The target is a DUF4926 domain-containing protein from Eubacteriales, possibly just one domain of it.

Target sequence: MYYKQVMLYAVRTPCGEDVIEGEFVGVRTKSGNEYYGILYDVGSEELKVVVVTDSDKEVSIKYSDIESLSPESKDF

Starting nanobody, numbered sequentially rather than by an antibody scheme: QVQLVETGGGLVQAGGSLRLSCATSGFTVKYLNMGWYRQAPGKERELVASITLRGITNYADSVKGRFTISRDNAKNTISLEMNSLKPDDTAVYYCNIVSYYYDYGDNWGQGTQVTVSS

All structures and effects on binding described here are computed predictions, not laboratory measurements.

Round 1 makes the replacements Y59R+Y102D. The binder's Tyr59 (CDR2) grazes target Lys4, while Tyr102 (CDR3) lies against target Pro71, Glu72 and Ser73 and hydrogen-bonds to the Pro71 backbone. How does the pair fare?

Result: It ranks lower than the starting design, which remains the current lead. Arg59 only brushes the target, and Asp102 makes no lasting contact. Losing the ring may matter, though the replacements are not separated.

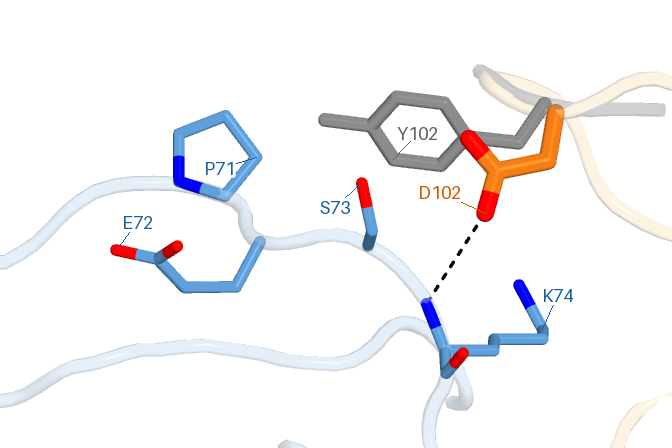
Y102D beside target Pro71 to Lys74, with the old side chain gray, the new one orange and target residues blue. Only one of the repeated predictions is pictured each time, with dashes for its possible hydrogen bonds; the discussion ignores those that don't recur across predictions.

Round 2 tries N33G+Y102D. Asn33 (CDR1) hydrogen-bonds to the backbone of target Glu21, and Tyr102 covers target Pro71 to Ser73. What happens?

Result: The variant ranks far worse, with no reliable binding pose. Giving up both attachments may be too much.

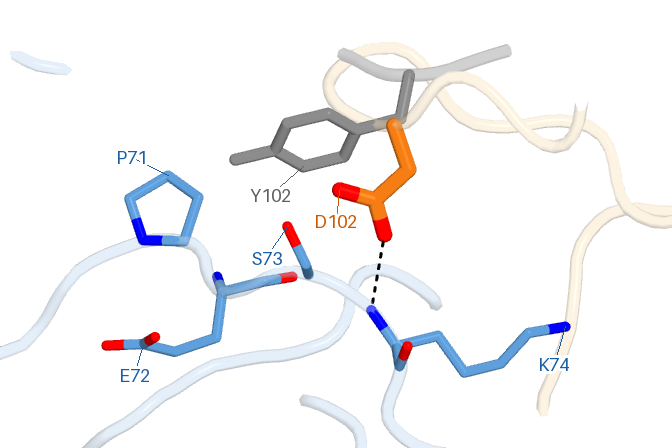
Y102D near target Pro71, Glu72, Ser73 and Lys74.

Round 3 tests Y102S alone. How does serine compare with the ring resting on target Pro71 to Ser73?

Result: The modelled interaction gets weaker. Ser102 has no stable partner, and binder Tyr104 loses its hydrogen bond to the backbone of target Lys74. A short side chain probably cannot reach this surface.

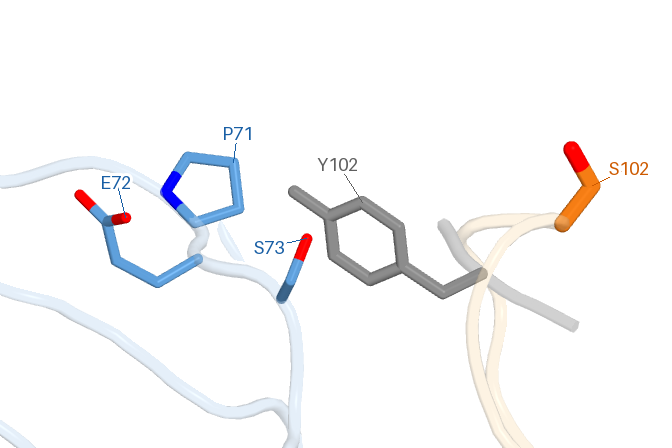
Y102S with target Pro71, Glu72 and Ser73.

Round 4 introduces R54F+Y101R. Arg54 (CDR2) forms a salt bridge with target Glu21 and contacts Tyr9 and the Val42 backbone. Tyr101 (CDR3) touches target Ile20, Glu23 and Pro71 and hydrogen-bonds to the Asp18 and Ile20 backbone. What is the effect?

Result: The pair is predicted to be strongly deleterious, and the complex cannot be placed with confidence. The lost charge pair, the lost tyrosine or both could be responsible.

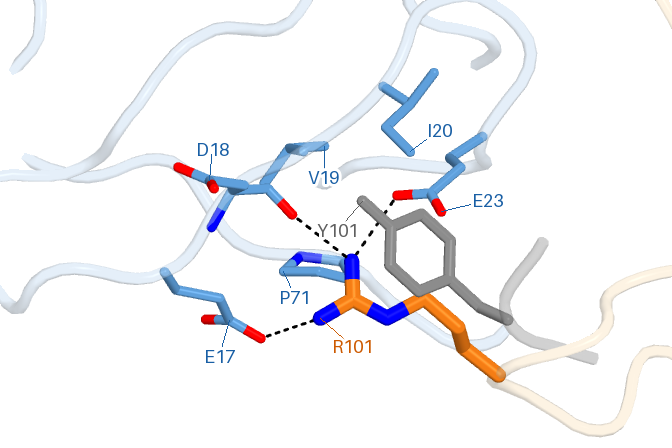
Y101R among target Glu17 to Ile20, Glu23 and Pro71.

Round 5 makes L32F in CDR1, where leucine nestles against target Phe24 and Ile38. How does a larger hydrophobic residue do?

Result: It ranks lower. Phe32 keeps those partners and adds target Phe76, but polar links to target Lys4, Gln5 and Lys74 disappear elsewhere. The extra bulk may nudge the binder out of position.

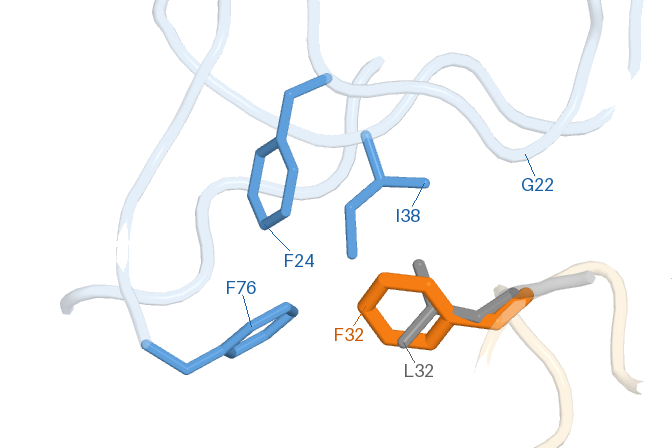
L32F with target Gly22, Phe24, Ile38 and Phe76.

Round 6 tests Y100R in CDR3. Tyr100 leans on target Leu8 and Ile20, and its backbone hydrogen-bonds to target Glu23. What does arginine do here?

Result: The design ranks higher and becomes the current lead, carrying Y100R forward. Arg100 retains only the backbone bond, and the pose shifts. Binder Thr57 now bonds to target Lys4, Ile97 meets target Phe24, and Tyr101 bonds to target Glu17, while contacts with target Gln5 and Met7 fade. The new fit may explain the gain, perhaps helped by positive charge near an acidic surface, though Arg100 forms no salt bridge.

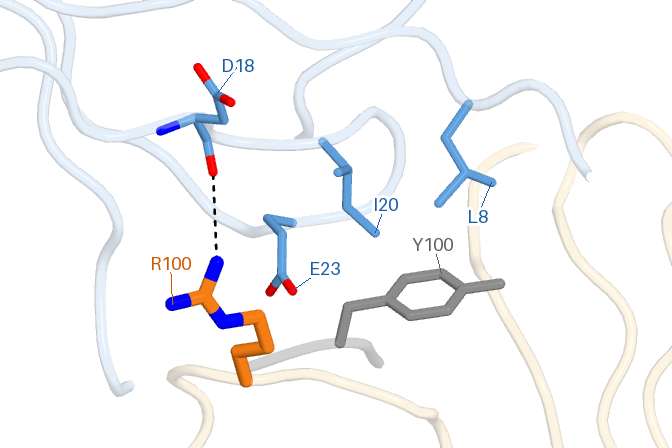
Y100R near target Leu8, Asp18, Ile20 and Glu23.

Round 7 tries Y31E in CDR1. Tyr31 sits on target Ile38, Tyr40 and Val50 and hydrogen-bonds to Glu58. How does glutamate compare?

Result: It ranks far below the current lead, and no dependable pose emerges. A carboxylate probably suits neither the hydrophobic patch nor its acidic edge.

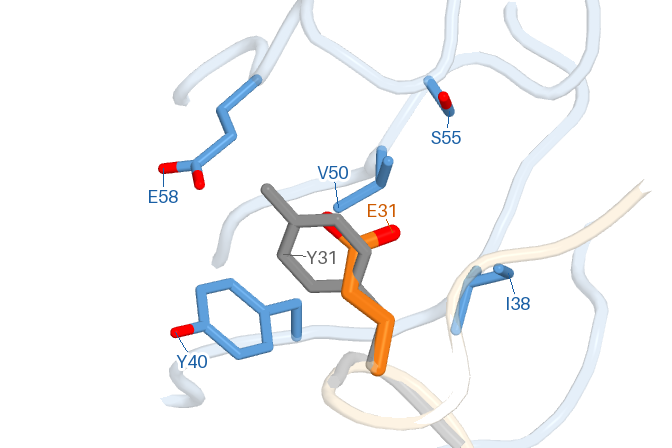
Y31E laid onto the earlier design's pose, with target Ile38, Tyr40, Val50, Ser55 and Glu58.

Round 8 combines L32E+Y101A. Leu32 touches target Phe24 and Ile38, while Tyr101 bonds to target Glu17 and rests against Glu23 and Pro71. What follows?

Result: The ranking is much worse and the pose uncertain. Placing charge on a hydrophobic patch and removing a large ring are both plausible causes.

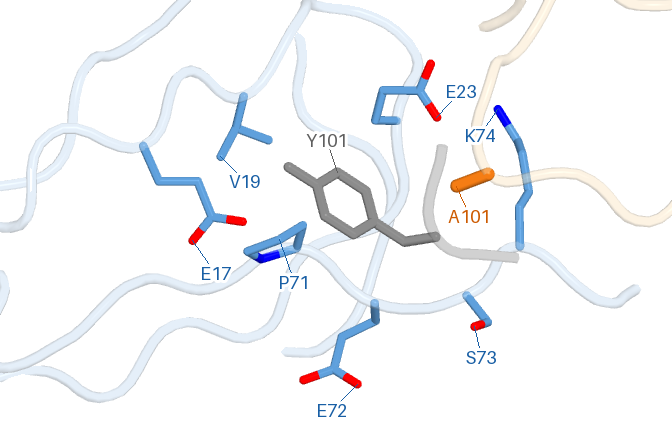
Y101A with target Glu17, Val19, Glu23 and Pro71 to Lys74.

Round 9 applies L32F to the Arg100 design, where leucine still contacts target Phe24 and Ile38. How does it fare in this setting?

Result: The modelled interaction gets much weaker. Phe32 again reaches target Phe76, but binder Thr57, Ile97 and Tyr101 lose contacts with target Lys4, Phe24 and Glu17, respectively. The larger ring seems to disturb the wider fit.

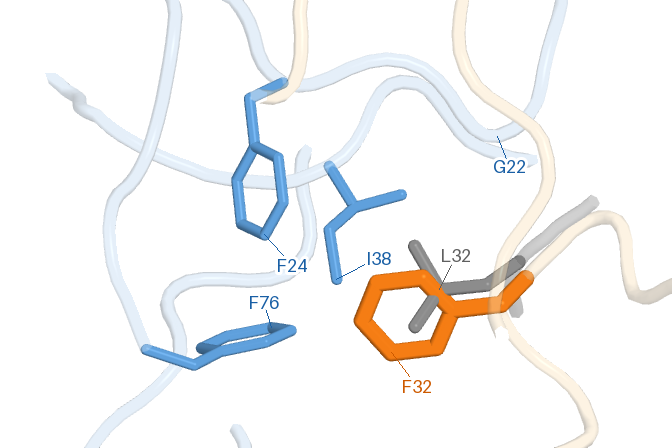
L32F beside target Gly22, Phe24, Ile38 and Phe76.

Round 10 makes Y31Q+L32I, changing the neighbors that together cover target Phe24, Ile38, Tyr40 and Val50. What is the outcome?

Result: The pair ranks far lower, without a trustworthy pose. Glutamine lacks a flat ring and isoleucine branches differently from leucine, so either could spoil the packing.

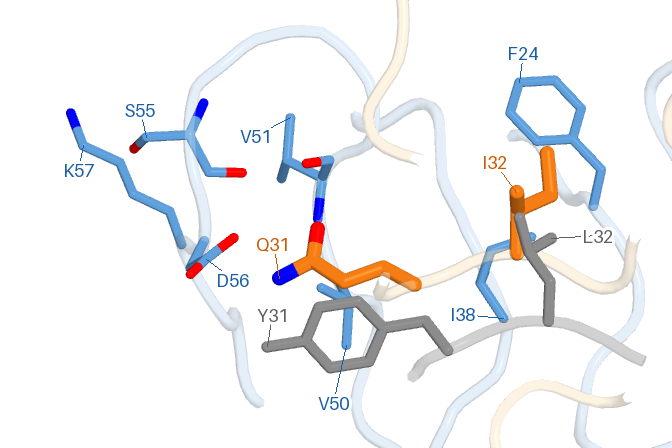
Y31Q+L32I with target Phe24, Ile38, Val50 and nearby residues.

Round 11 tests T28K+N58D. In the current lead, Thr28 (CDR1) has no consistent partner and Asn58 (CDR2) just skims target Lys4. What do the charges do?

Result: They are predicted to be neutral together and are not kept. Lys28 forms a salt bridge with target Asp56, and Asp58 with target Lys4. Such pairs may barely repay the cost of shedding water.

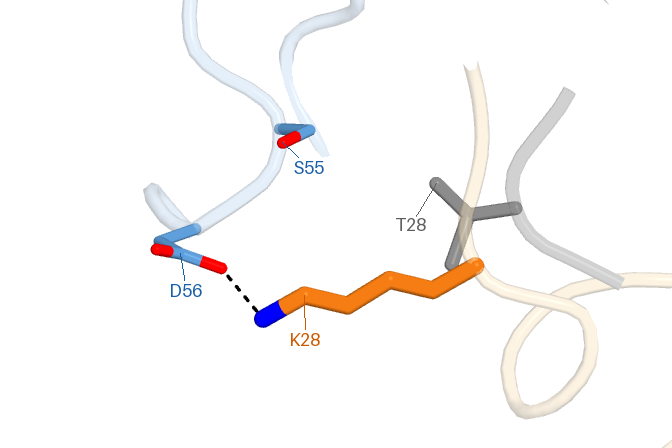
T28K near target Ser55 and Asp56.

Round 12 tries N33H, at the asparagine that bonds to the backbone of target Glu21. How does histidine rank?

Result: It ranks worse. His33 preserves the bond and presses against Glu21, but binder Ile97 and Tyr101 lose their packing on target Phe24 and Glu17. Space here may be too tight for a ring.

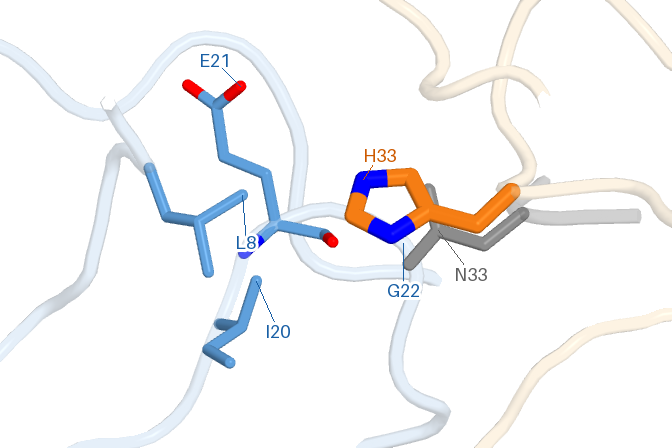
N33H with target Leu8, Ile20, Glu21 and Gly22.

Round 13 introduces L53N+N58D in CDR2. Leu53 lies against target Glu21 and Tyr40, and Asn58 lightly touches target Lys4. How does this pair do?

Result: It is predicted to be beneficial, and both replacements join Y100R in the current lead. Asn53 hydrogen-bonds to target Glu21, and Asp58 makes a salt bridge with target Lys4. An amide plausibly suits a carboxylate neighbor better than leucine does, but neither replacement is tested alone.

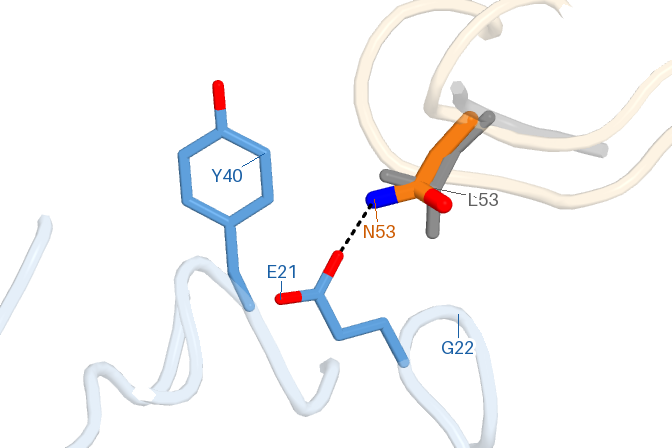
L53N with target Glu21, Gly22 and Tyr40.

Round 14 makes F27W+Y31F in CDR1. Phe27 contacts target Phe24 and Asp75, while Tyr31 spans target Ile38, Tyr40, Val50 and Asp56 and bonds to Glu58. What comes of exchanging these rings?

Result: The ranking is essentially unchanged, so the current lead stays. Trp27 leaves target Phe24 but hydrogen-bonds to Asp75. Phe31 retains most of the packing without the Glu58 bond. The hydroxyl may be dispensable, unless Trp27 compensates.

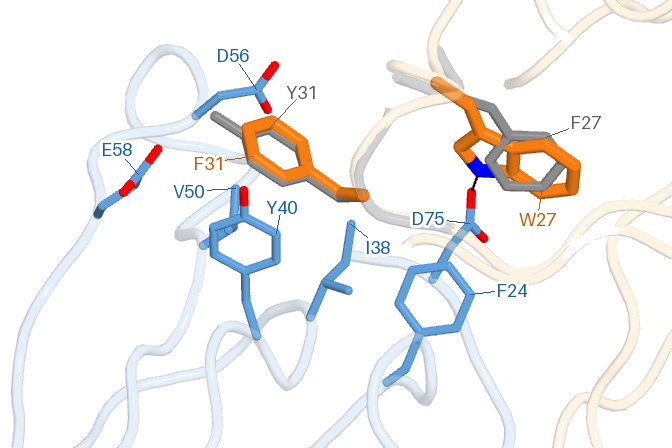
F27W+Y31F with target Phe24, Ile38, Tyr40, Val50, Asp56, Glu58 and Asp75.

Round 15 tests Y31T. How does threonine do in place of the ring covering target Ile38, Tyr40, Val50, Asp56 and Glu58?

Result: It ranks much lower. Thr31 still touches the hydrophobic residues but misses Asp56 and Glu58, and binder Thr28 loses a bond to target Asp56. With rounds 7, 10 and 14, this suggests the site needs a broad aromatic face.

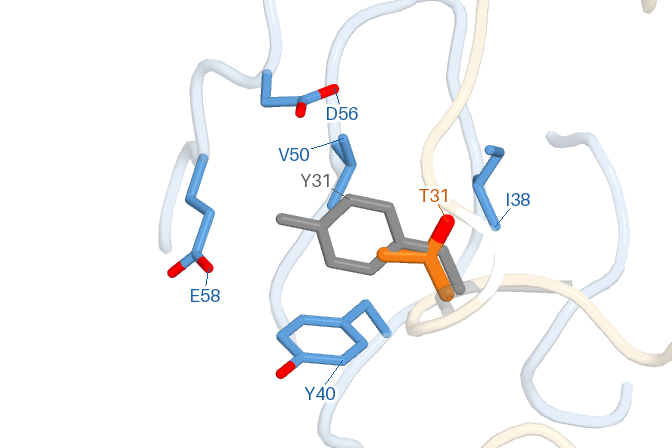
Y31T with target Ile38, Tyr40, Val50, Asp56 and Glu58.

Round 16 tries N53H, at the residue that hydrogen-bonds to target Glu21. What does the imidazole bring?

Result: The modelled interaction weakens. His53 keeps that bond and adds packing and a backbone bond at target Tyr40, yet binder Tyr31 loses its bond to target Glu58. The ring may crowd a surface the two loops share.

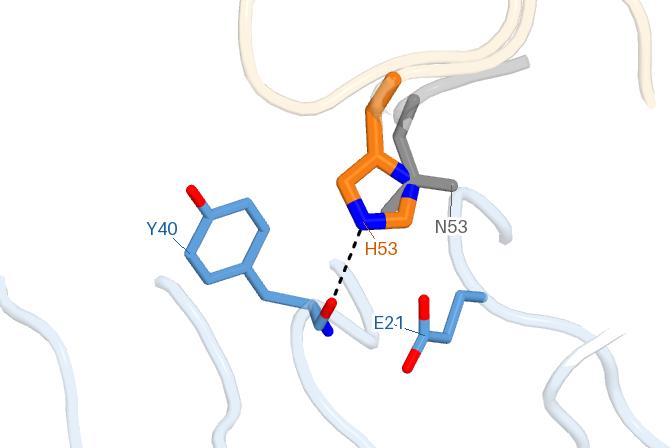
N53H beside target Glu21 and Tyr40.

Round 17 combines Y59L+S99T. Tyr59 has no persistent target contact, and Ser99 (CDR3) hydrogen-bonds to target Glu23. How do they fare?

Result: The variant ranks far worse. Leu59 scarcely meets the target and Thr99 keeps the bond, but binder Ile97 and Tyr101 let go of target Phe24 and Glu17. The added methyl might shift CDR3, though the contacts do not establish which replacement is responsible.

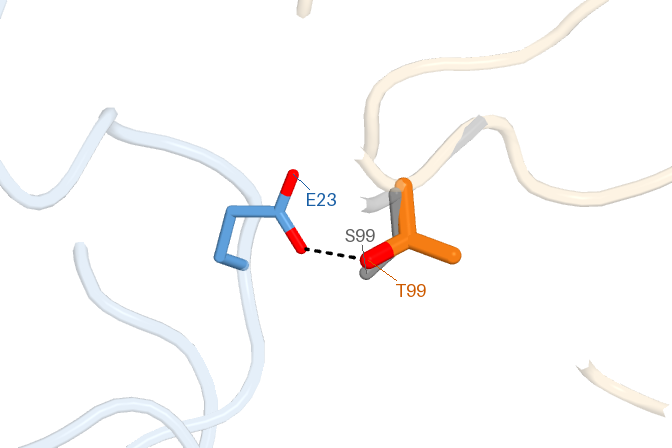
S99T with target Glu23.

Round 18 makes R54Y. Arg54 rests on target Tyr9 and forms salt bridges with Glu21 and Asp41. What is the effect?

Result: It is predicted to be severely deleterious, leaving no credible pose. As in round 4, an aromatic ring seems unable to replace a positive charge between these acids.

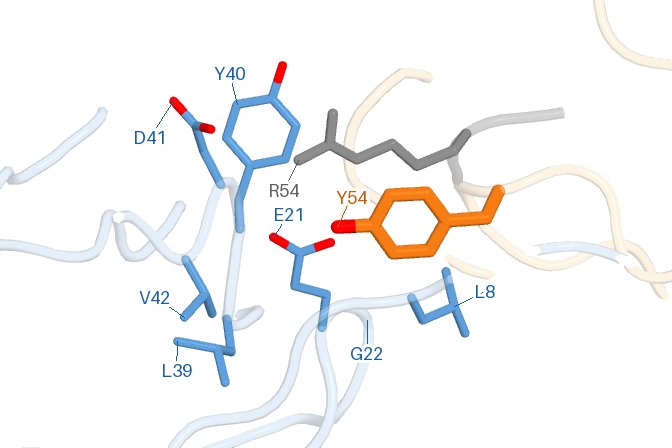
R54Y with target Leu8, Glu21, Gly22 and Leu39 to Val42.

The best design overall comes from round 13 and carries L53N+N58D+Y100R. It ranks far higher than the start and has a confidently predicted interface.

Final sequence: QVQLVETGGGLVQAGGSLRLSCATSGFTVKYLNMGWYRQAPGKERELVASITNRGITDYADSVKGRFTISRDNAKNTISLEMNSLKPDDTAVYYCNIVSRYYDYGDNWGQGTQVTVSS

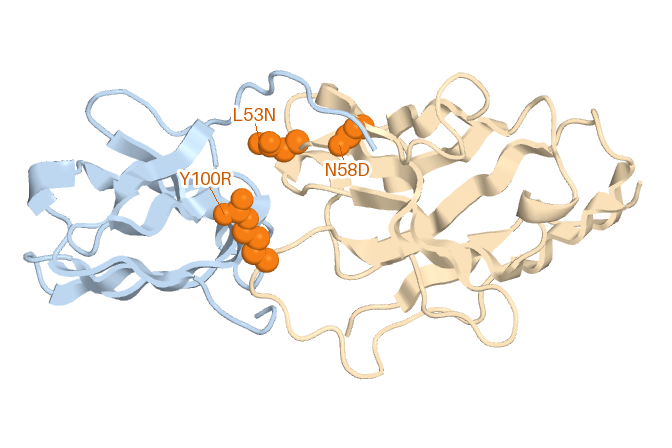
The final complex, with the target pale blue, the binder pale orange and side chains that differ from the start as orange spheres.

For this target, the predictions favor hydrophobic packing from CDR1: an aromatic ring at binder position 31 over target Ile38, Tyr40 and Val50, and leucine at 32 against target Phe24 and Ile38. Around target Glu21, they favor compact asparagines at binder positions 33 and 53, with Arg54 also reaching target Asp41. Binder Asp58 complements target Lys4, although its separate value is unproven.

In CDR3, they favor Arg100 and a large ring at 102. Ser99 and Tyr101, facing target Glu23 and Glu17, also look worth keeping, though each is changed only alongside another replacement.

The predictions argue against small or acidic residues at binder position 31, added bulk at 32, histidine at 33 or 53, and aromatic replacements for Arg54. Extra contacts at one position can come with a lower rank, apparently when they unsettle the rest of the interface.